Researcher: The target is the copper chaperone PCu(A)C from Pseudomonadota.

Target sequence: MKTTRQLFAALALAAMATTAAHAAGDHGAGHDHKPQHGGIVAEANDMDYELVAKPDTLTLHLRDHGKPAKTEGVSAKLTLLNGTEKSEALLTPAGEGKLEAKGAFKVAPGTKVVALVTLPGKKAANVRFAVK

Starting binder: DEDRDFFLRVTRQFLRRFLEYLRRGNFRGALRFLDDNGPDYLRYFGPGDIDEDYYQEFRRFFRTLRRIARALAAAAAQ

In silico complex, binder last:
């Protein structure tokens, strides 16, 4: 079994040596899409999504060309990633271009959020946010 | 780079937890750990706004770990 451990360690080290010199696109508020609710803005499929993440509430605002989108039939599964710890929440319509879930959430600077947004008649959108 | 730091932290933590399963001889548990947790991180790094290199590296990382666990499970069955 020694060869398998050595191969595993070498491959893991190689994966960790991945270059990070590539310029990442600006994520969040710096990309011409201003937050309207003090959240983090991300764009996907011609929609703006603004996440407001609080310890007791996750709110996702959907805007279509700057206007609140219709949320009937819309849902979003949010996955909060804190290192290798993850938790999930299902956000459902809560009025005026808004999806919401109430609960207890681990939200801190560095938390990563992946939202899988289901829109009627459209391809599901995979939207990412980094909590600051 | 926040994405680079997250990528490195996640891969290191995944490796540590994976190795713990291997130390205990629990190869099926190692596979379950990868299958239960990997897809969410692949979705985070996946094609889109994040650098494609992180996605490819994380995908390669996960496939390598699964291959190792399957090989160890096969050897242990001898």
């Amino acid at each position: 079994m020694k060869t398998t451990r050595q191969l595993f360690a070498a491959l893991a080290l190689a994966a960790m040596a991945t270059t990070a010199a590539h310029a990442a696109g600006d994520h969040g508020a710096g990309h011409d899409h201003k937050p309207q609710h003090g959240g983090i803005v991300a764009e996907a499929n011609d929609m703006d999504y603004e996440l407001v993440a609080k310890p007791d509430t996750l709110t996702l605002h959907l805007r279509d060309h700057g206007k609140p989108a219709k949320t009937e039939g819309v849902s979003a599964k949010l996955t909060l990633l804190n290192g290798t710890e993850k938790s999930e929440a299902l956000l459902t319509p809560a009025g005026e271009g808004k999806l919401e879930a109430k609960g207890a959430f681990k939200v801190a600077p560095g938390t990563k959020v992946v939202a899988l947004v289901t829109l009627p008649g459209k391809k599901a959108a995979n939207v990412r946010f980094a909590v600051k | 780079d926040e994405d680079r730091d997250f990528f490195l932290r996640v891969t290191r933590q995944f490796l540590r937890r994976f190795l713990e399963y291997l130390r205990r001889g629990n190869f099926r548990g190692a596979l379950r750990f990868l299958d239960d947790n990997g897809p969410d991180y692949l979705r985070y790094f996946g094609p889109g706004d994040i650098d494609e290199d992180y996605y490819q590296e994380f995908r390669r990382f996960f496939r390598t770990l699964r291959r190792i666990a399957r090989a160890l499970a096969a050897a242990a069955a001898q």

Modeller: All structures and binding outcomes here are computed predictions, not measurements.

Researcher: Does the binder with Q13R, R23Y, Y41L and E57Q show enhanced affinity over the start?

Modeller: No, predicted affinity is diminished. Binder Y41, in helix 2, originally lies against target L81 and hydrogen-bonds to the backbone of the G83–T84 loop. Binder Q13 bonds to that loop too, and E57 to target T18. Leucine cannot make tyrosine's bonds, but the variant has no reliable placement, so the cause is unclear.

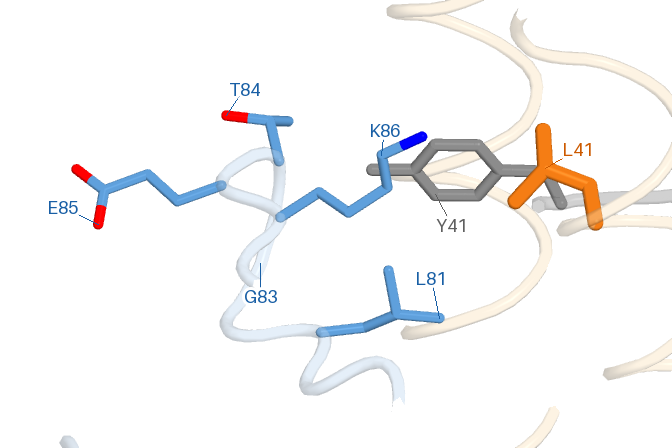
Y41L near target L81, G83 and T84, with the old side chain gray, the new one orange and target residues blue. Throughout, dashed lines are the polar contacts of just the one model drawn; a bond that most other predictions lack is treated as absent in the text.

Researcher: For D1F, E2D, F6D and R17F, which way does binding move?

Modeller: Downward, in the prediction, and the pose becomes uncertain. In the starting helix 1, E2 forms a salt bridge with target K112, F6 rests against that lysine, and R17 hydrogen-bonds to target T84. Shortening the acid, removing the ring and replacing the donor could each cost something.

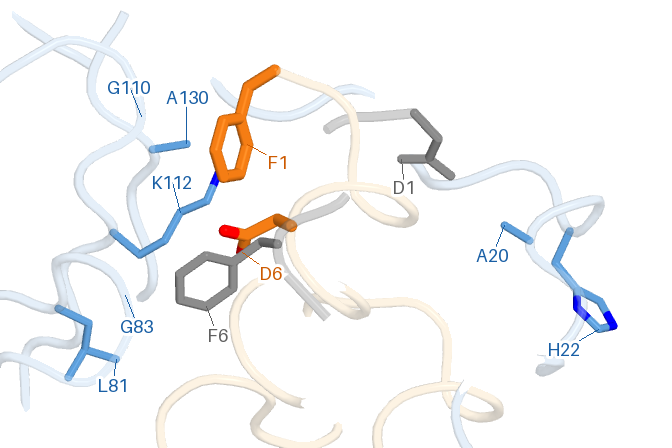
D1F and F6D, overlaid on the earlier pose, with target A20, H22 and K112.

Researcher: Would you class Y21F, Y41F and A71E together as affinity-enhancing, affinity-reducing or neutral?

Modeller: Affinity-reducing, as modelled, with no dependable pose. Binder Y41 loses the hydroxyl that bonds to the target loop, while Y21 and A71 have no steady target contact to lose. No single edit can be blamed.

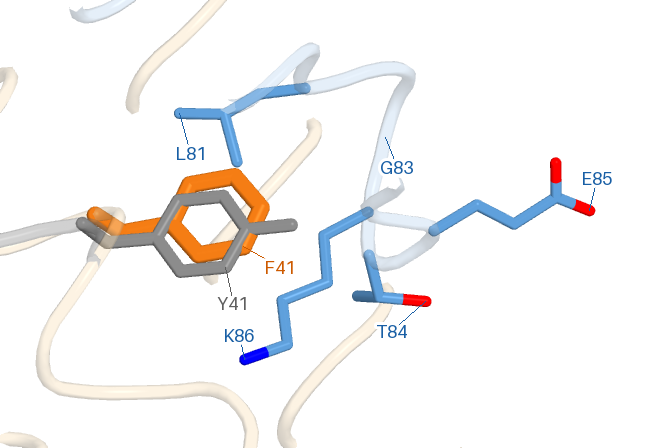
Y41F beside target L81, G83 and T84.

Researcher: Is Y41F with D1R and R4Y predicted to bind more strongly?

Modeller: No, it is predicted to bind more weakly. Beforehand, binder R4 lies against target A20 and D1 grazes it; afterwards, the placement is unresolved. Y41F again has company, so its own effect stays unknown.

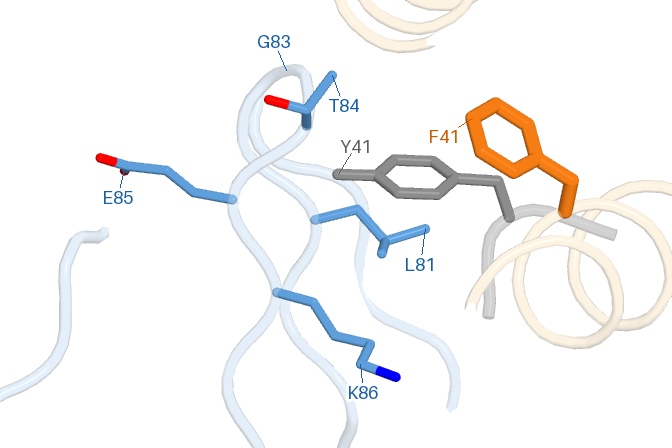
Y41F with target L81 and the stretch from G83 to K86.

Researcher: Do L19M, P47A and A75V make a better binder than the best design so far?

Modeller: Yes, a better one by prediction, and all three carry forward. Binder loop residue P47 has no steady contact, whereas A47 meets target N126 and makes a backbone hydrogen bond to R128. Removing proline's constraint may let the loop fit this strand. The pose shifts: binder D3 gains a salt bridge to target R128, and binder Y44 trades its backbone bond to R128 for a side-chain bond. Binder position 19 leaves target F8, and 75 stays out of contact. The edits share the credit.

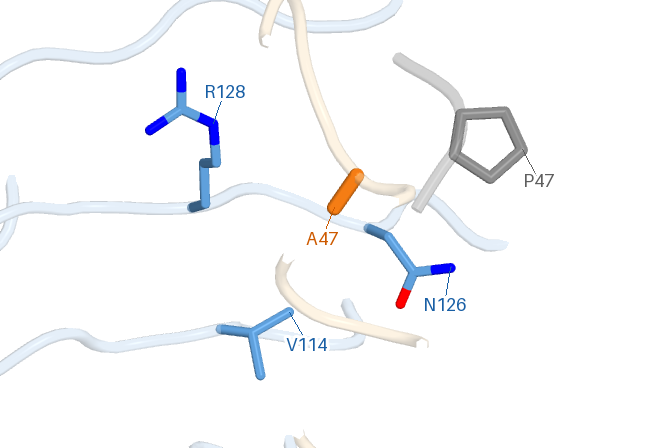
P47A near target V114, N126 and R128, with the old binder overlaid on the new pose.

Researcher: Does adding Y41F and R43A enhance affinity?

Modeller: No, computed affinity is diminished. Binder F41 keeps its packing against target L81, G83 and T84 but loses the hydrogen bonds. Trimming binder R43, also in helix 2, removes bonds to target T79 and N126. In the shifted pose, binder A47 also loses its bond to target R128. These losses may add up in this setting.

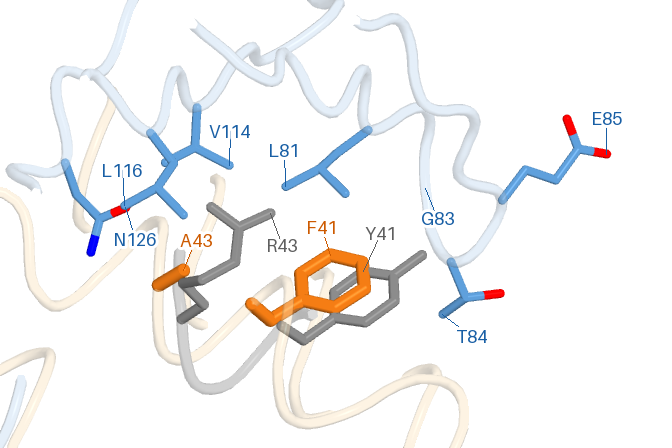
Y41F and R43A with target L81, T84, V114 and N126.

Researcher: In which direction do L8E and D40G take binding?

Modeller: Sharply upward, the prediction says, and both are kept. Binder position 8 has no steady contact before or after. Binder D40, in helix 2, has a salt bridge with target K86 but sits near the like-charged E88; glycine only brushes this surface. Removing bulk and repulsion may let the helix settle against the target's strands, though the edits are not separated. Binder F33 and N37 gain contacts with target T84, while binder Q13 and Y41 lose their bonds to its backbone.

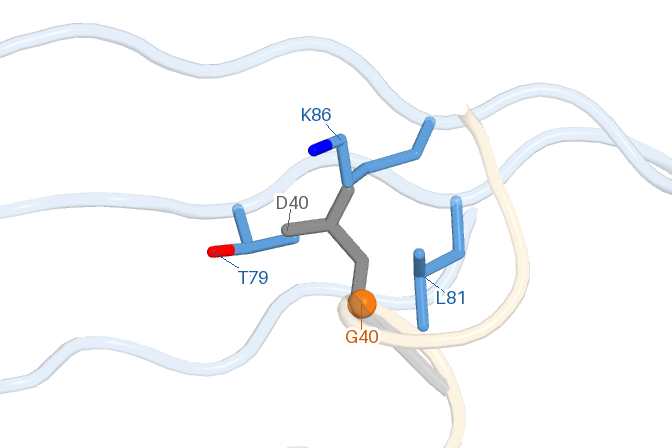
D40G near target T79, L81 and K86, with the old binder overlaid on the new pose.

Researcher: How would you classify F6Q, E8D, R43I and A47R?

Modeller: Strongly affinity-reducing in the model, with no trustworthy pose. The binder gives up the F6 ring against target K112. Its A47 lies against target R128, so arginine there could bring crowding and repulsion.

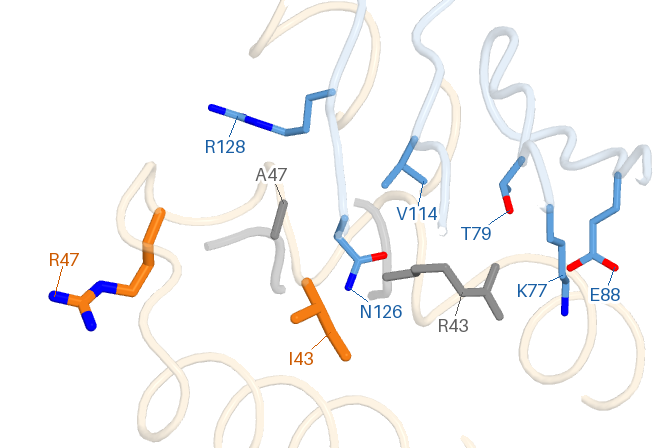
A47R and R43I, overlaid on the earlier pose, with target T79, V114 and R128.

Researcher: Should R9D, N37E, R43F and D49R bind more strongly?

Modeller: No, much weaker binding is expected, and the new contacts are uncertain. Binder N37 hydrogen-bonds to the backbone of target K86, while binder R43 and D49 form salt bridges with target E88 and R128, respectively. Reversing the charge at 49 plausibly turns attraction into repulsion.

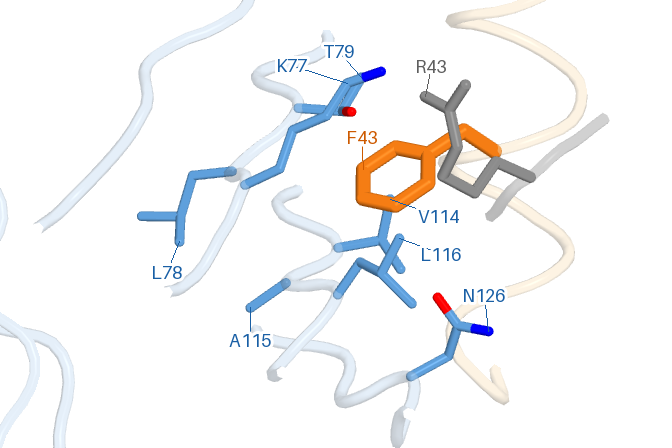
R43F, overlaid on the earlier pose, with target K77, T79 and V114.

Researcher: Is the version with R43A, G48A and V75E better than the best design so far?

Modeller: No, it is predicted to be far poorer. Binder A43 still touches target V114 but lacks arginine's links to T79 and E88. Binder A48 just grazes target N126, and E75 makes no steady contact. Losing the loop glycine might also strain the backbone; this round cannot distinguish these effects.

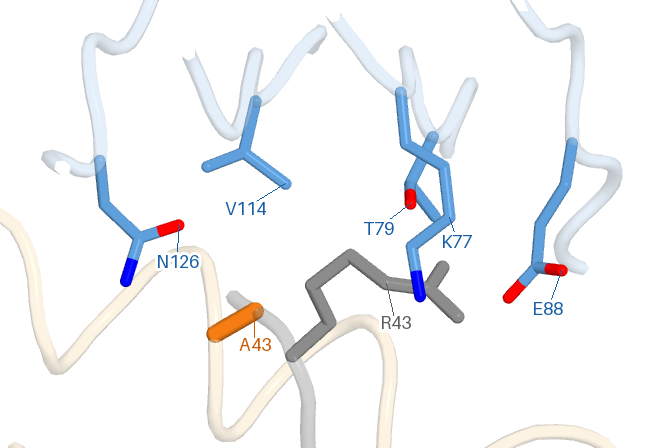
R43A with target T79, E88 and V114.

Researcher: Do R4M, G40Y and R43M enhance affinity?

Modeller: No, modelled affinity is greatly diminished, and the binder finds no clear placement. Its R4 has no steady contact to lose, but G40 sits close to target T79, L81 and K86, where tyrosine may not fit. Binder R43's polar group goes too.

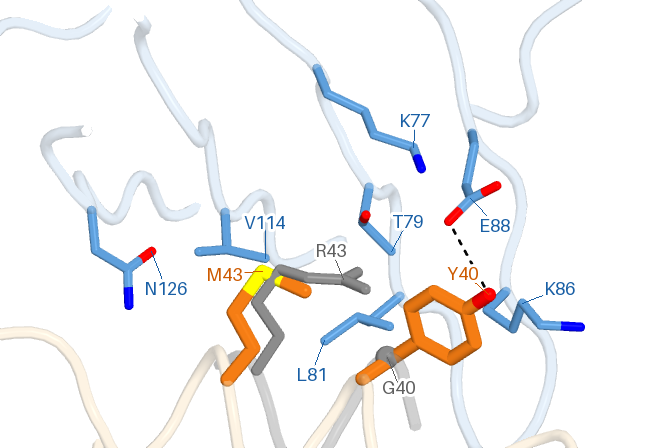
R43M and G40Y with target T79, L81, K86 and E88.

Researcher: Which way does binding go with R4V, D36W, G40M and R43Y?

Modeller: Steeply downward, by prediction, without a reliable pose. Binder D36 has a backbone hydrogen bond with target K86, and positions 36, 40 and 43 line one face of helix 2. Large side chains there could hold the helix away from the target.

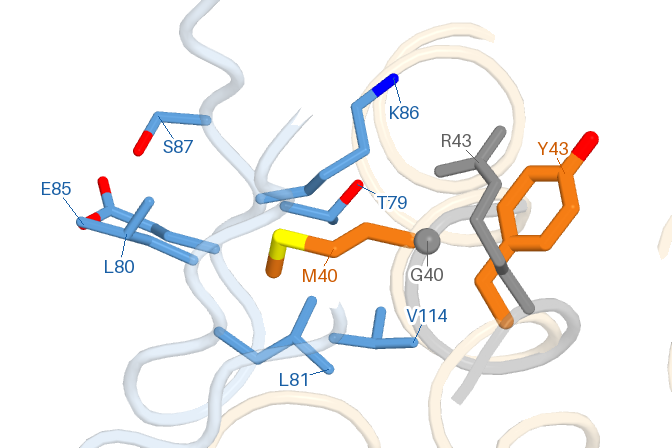
R43Y and G40M, overlaid on the earlier pose, with target T79, L81 and K86.

Researcher: How do D1S, Y41F, R43A and T64Q classify?

Modeller: Affinity-enhancing, as computed, and all four carry forward. Binder F41 stays against target L81 and T84 without the bond to G83, and binder A43 only skims target V114. Binder positions 1 and 64 have no steady contact either way. Removing the arginine may ease repulsion from target K77, but it also sacrifices bonds, so the contacts don't really explain the gain. Y41F with R43A lost ground before L8E and D40G, suggesting that the background or the accompanying edits matter.

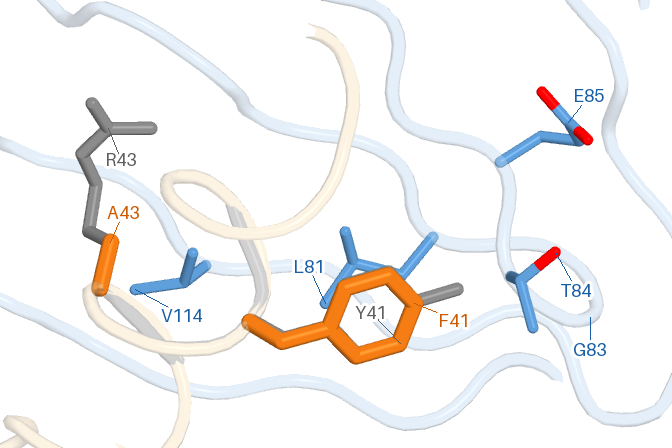
Y41F and R43A near target L81, T84 and V114, with the old binder overlaid on the new pose.

Researcher: Is affinity enhanced by E2D, D3H, F18Q and A43K?

Modeller: No, it is predicted to fall greatly, and the pose is unresolved. The edits alter binder E2 and D3, which pair with target K112 and R128, and return a positive charge near target K77. Binder F18 has no steady target contact but might support the fold.

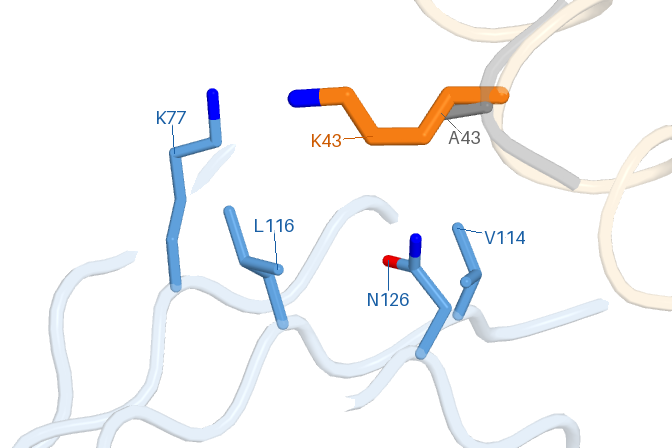
A43K, overlaid on the earlier pose, with target K77, V114 and N126.

Researcher: What direction does binding take with F18W, N37D, G40E and F41L?

Modeller: Far downward in the model, with no dependable placement. Binder N37 lies against target T84 and E85 and bonds to the K86 backbone. Aspartate lacks its amide donor and could repel E85. The binder also gains bulk at 40 and loses its ring at 41.

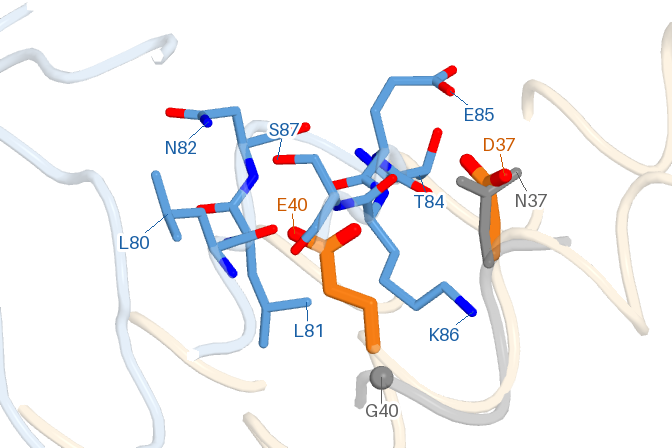
G40E and N37D, overlaid on the earlier pose, with target L81, E85 and K86.

Researcher: Are S1N, F14P and A47H predicted to strengthen binding?

Modeller: No, they are predicted to weaken it greatly, leaving the pose uncertain. Binder S1 has no steady contact, but F14 rests against target T84, and proline could both remove that contact and distort helix 1. Histidine at binder 47 may crowd target N126 and R128.

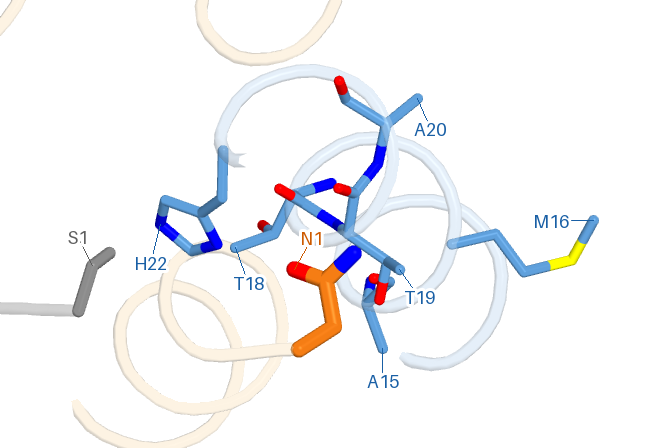
S1N, overlaid on the earlier pose, with target A15, T18 and A20.

Researcher: Do R4M, F41L and F61Y give a better binder?

Modeller: No, a much poorer one is expected, and it cannot be placed reliably. Binder R4 only brushes target A15 and T18, and F61 has no steady contact. Leucine at binder 41 may cover target L81 and T84 less well than a ring, though it never appears as a lone edit.

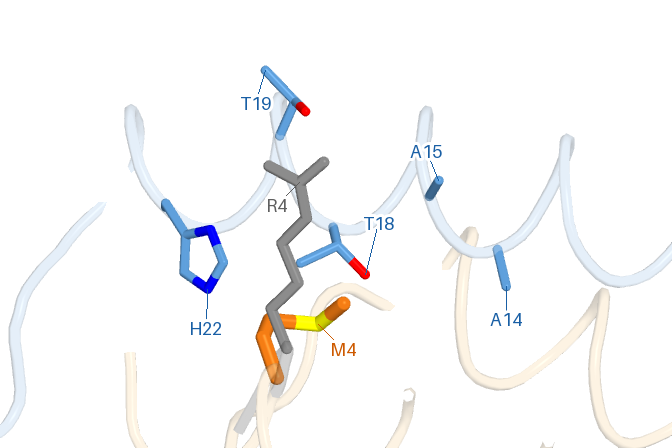
R4M, overlaid on the earlier pose, with target A14, A15 and T18.

Researcher: Do Q13L, F58L and V75E enhance affinity over the best design so far?

Modeller: No, predicted affinity is diminished. Binder L13 sits against target G83, which glutamine only grazes, while binder 58 and 75 stay out of contact. However, the pose shifts, costing binder N37 its contact with target E85 and binder D49 its backbone bond to target R128. Those losses may outweigh the local gain.

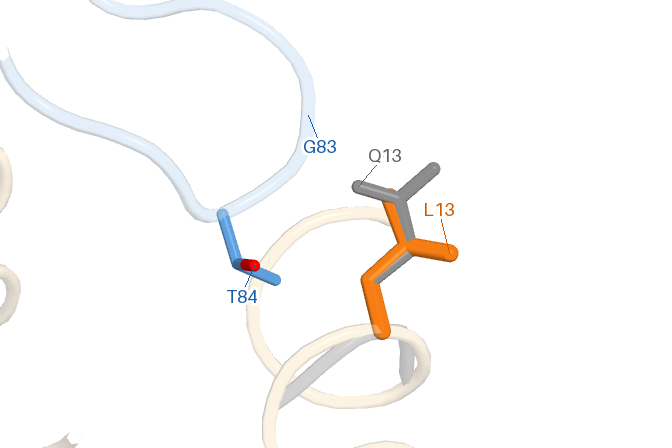
Q13L near target G83 and T84, with the old binder overlaid on the new pose.

Researcher: For D36E and Y44F, which way does binding move?

Modeller: Sharply downward, as modelled, with no clear pose. Binder Y44 nestles among target L81, K112, V114 and R128 and hydrogen-bonds to R128, so its hydroxyl may matter. Lengthening binder D36 beside target K86 could also contribute.

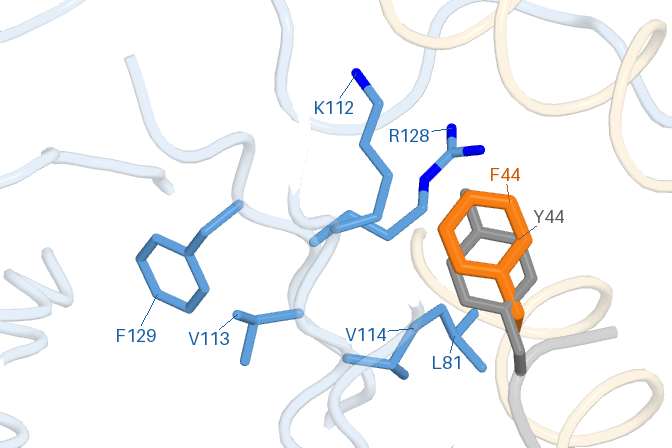
Y44F with target L81, K112, V114 and R128.

Researcher: Which design is best overall?

Modeller: The one carrying D1S, L8E, L19M, D40G, Y41F, R43A, P47A, T64Q and A75V. It is predicted to bind far better than the start, with a confidently modelled interface.

Final sequence: SEDRDFFERVTRQFLRRFMEYLRRGNFRGALRFLDDNGPGFLAYFGAGDIDEDYYQEFRRFFRQLRRIARALAAVAAQ

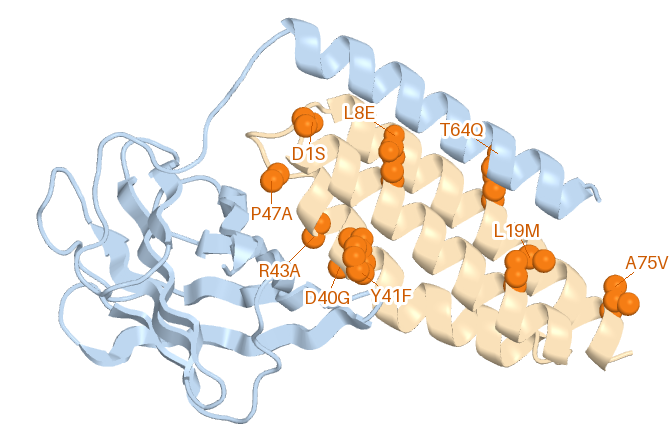
The final complex, with the target pale blue, the binder pale orange and side chains that differ from the start as orange spheres.

Researcher: What does this target want from a binder?

Modeller: The predictions favor helix 2 lying against the target's strands and G83–T84 loop. On the binder, that means tyrosine at 44, an aromatic ring at 41, glycine at 40, and D36 and N37 bonding to target K86. Binder F14, R17 and F33 gather around target T84. Alanine at binder 43 suits the final combination but is no general improvement.

They also favor acids and nonpolar contacts at the target's basic residues: binder E2 and F6 at target K112, and binder D3, D49, I50 and a small A47 at target R128. They disfavor variants with bulk at binder 40 or 47, leucine at 41, an acid at 37, a positive charge at 49 or proline within helix 1. Because the edits all come in groups, each preference is an inference.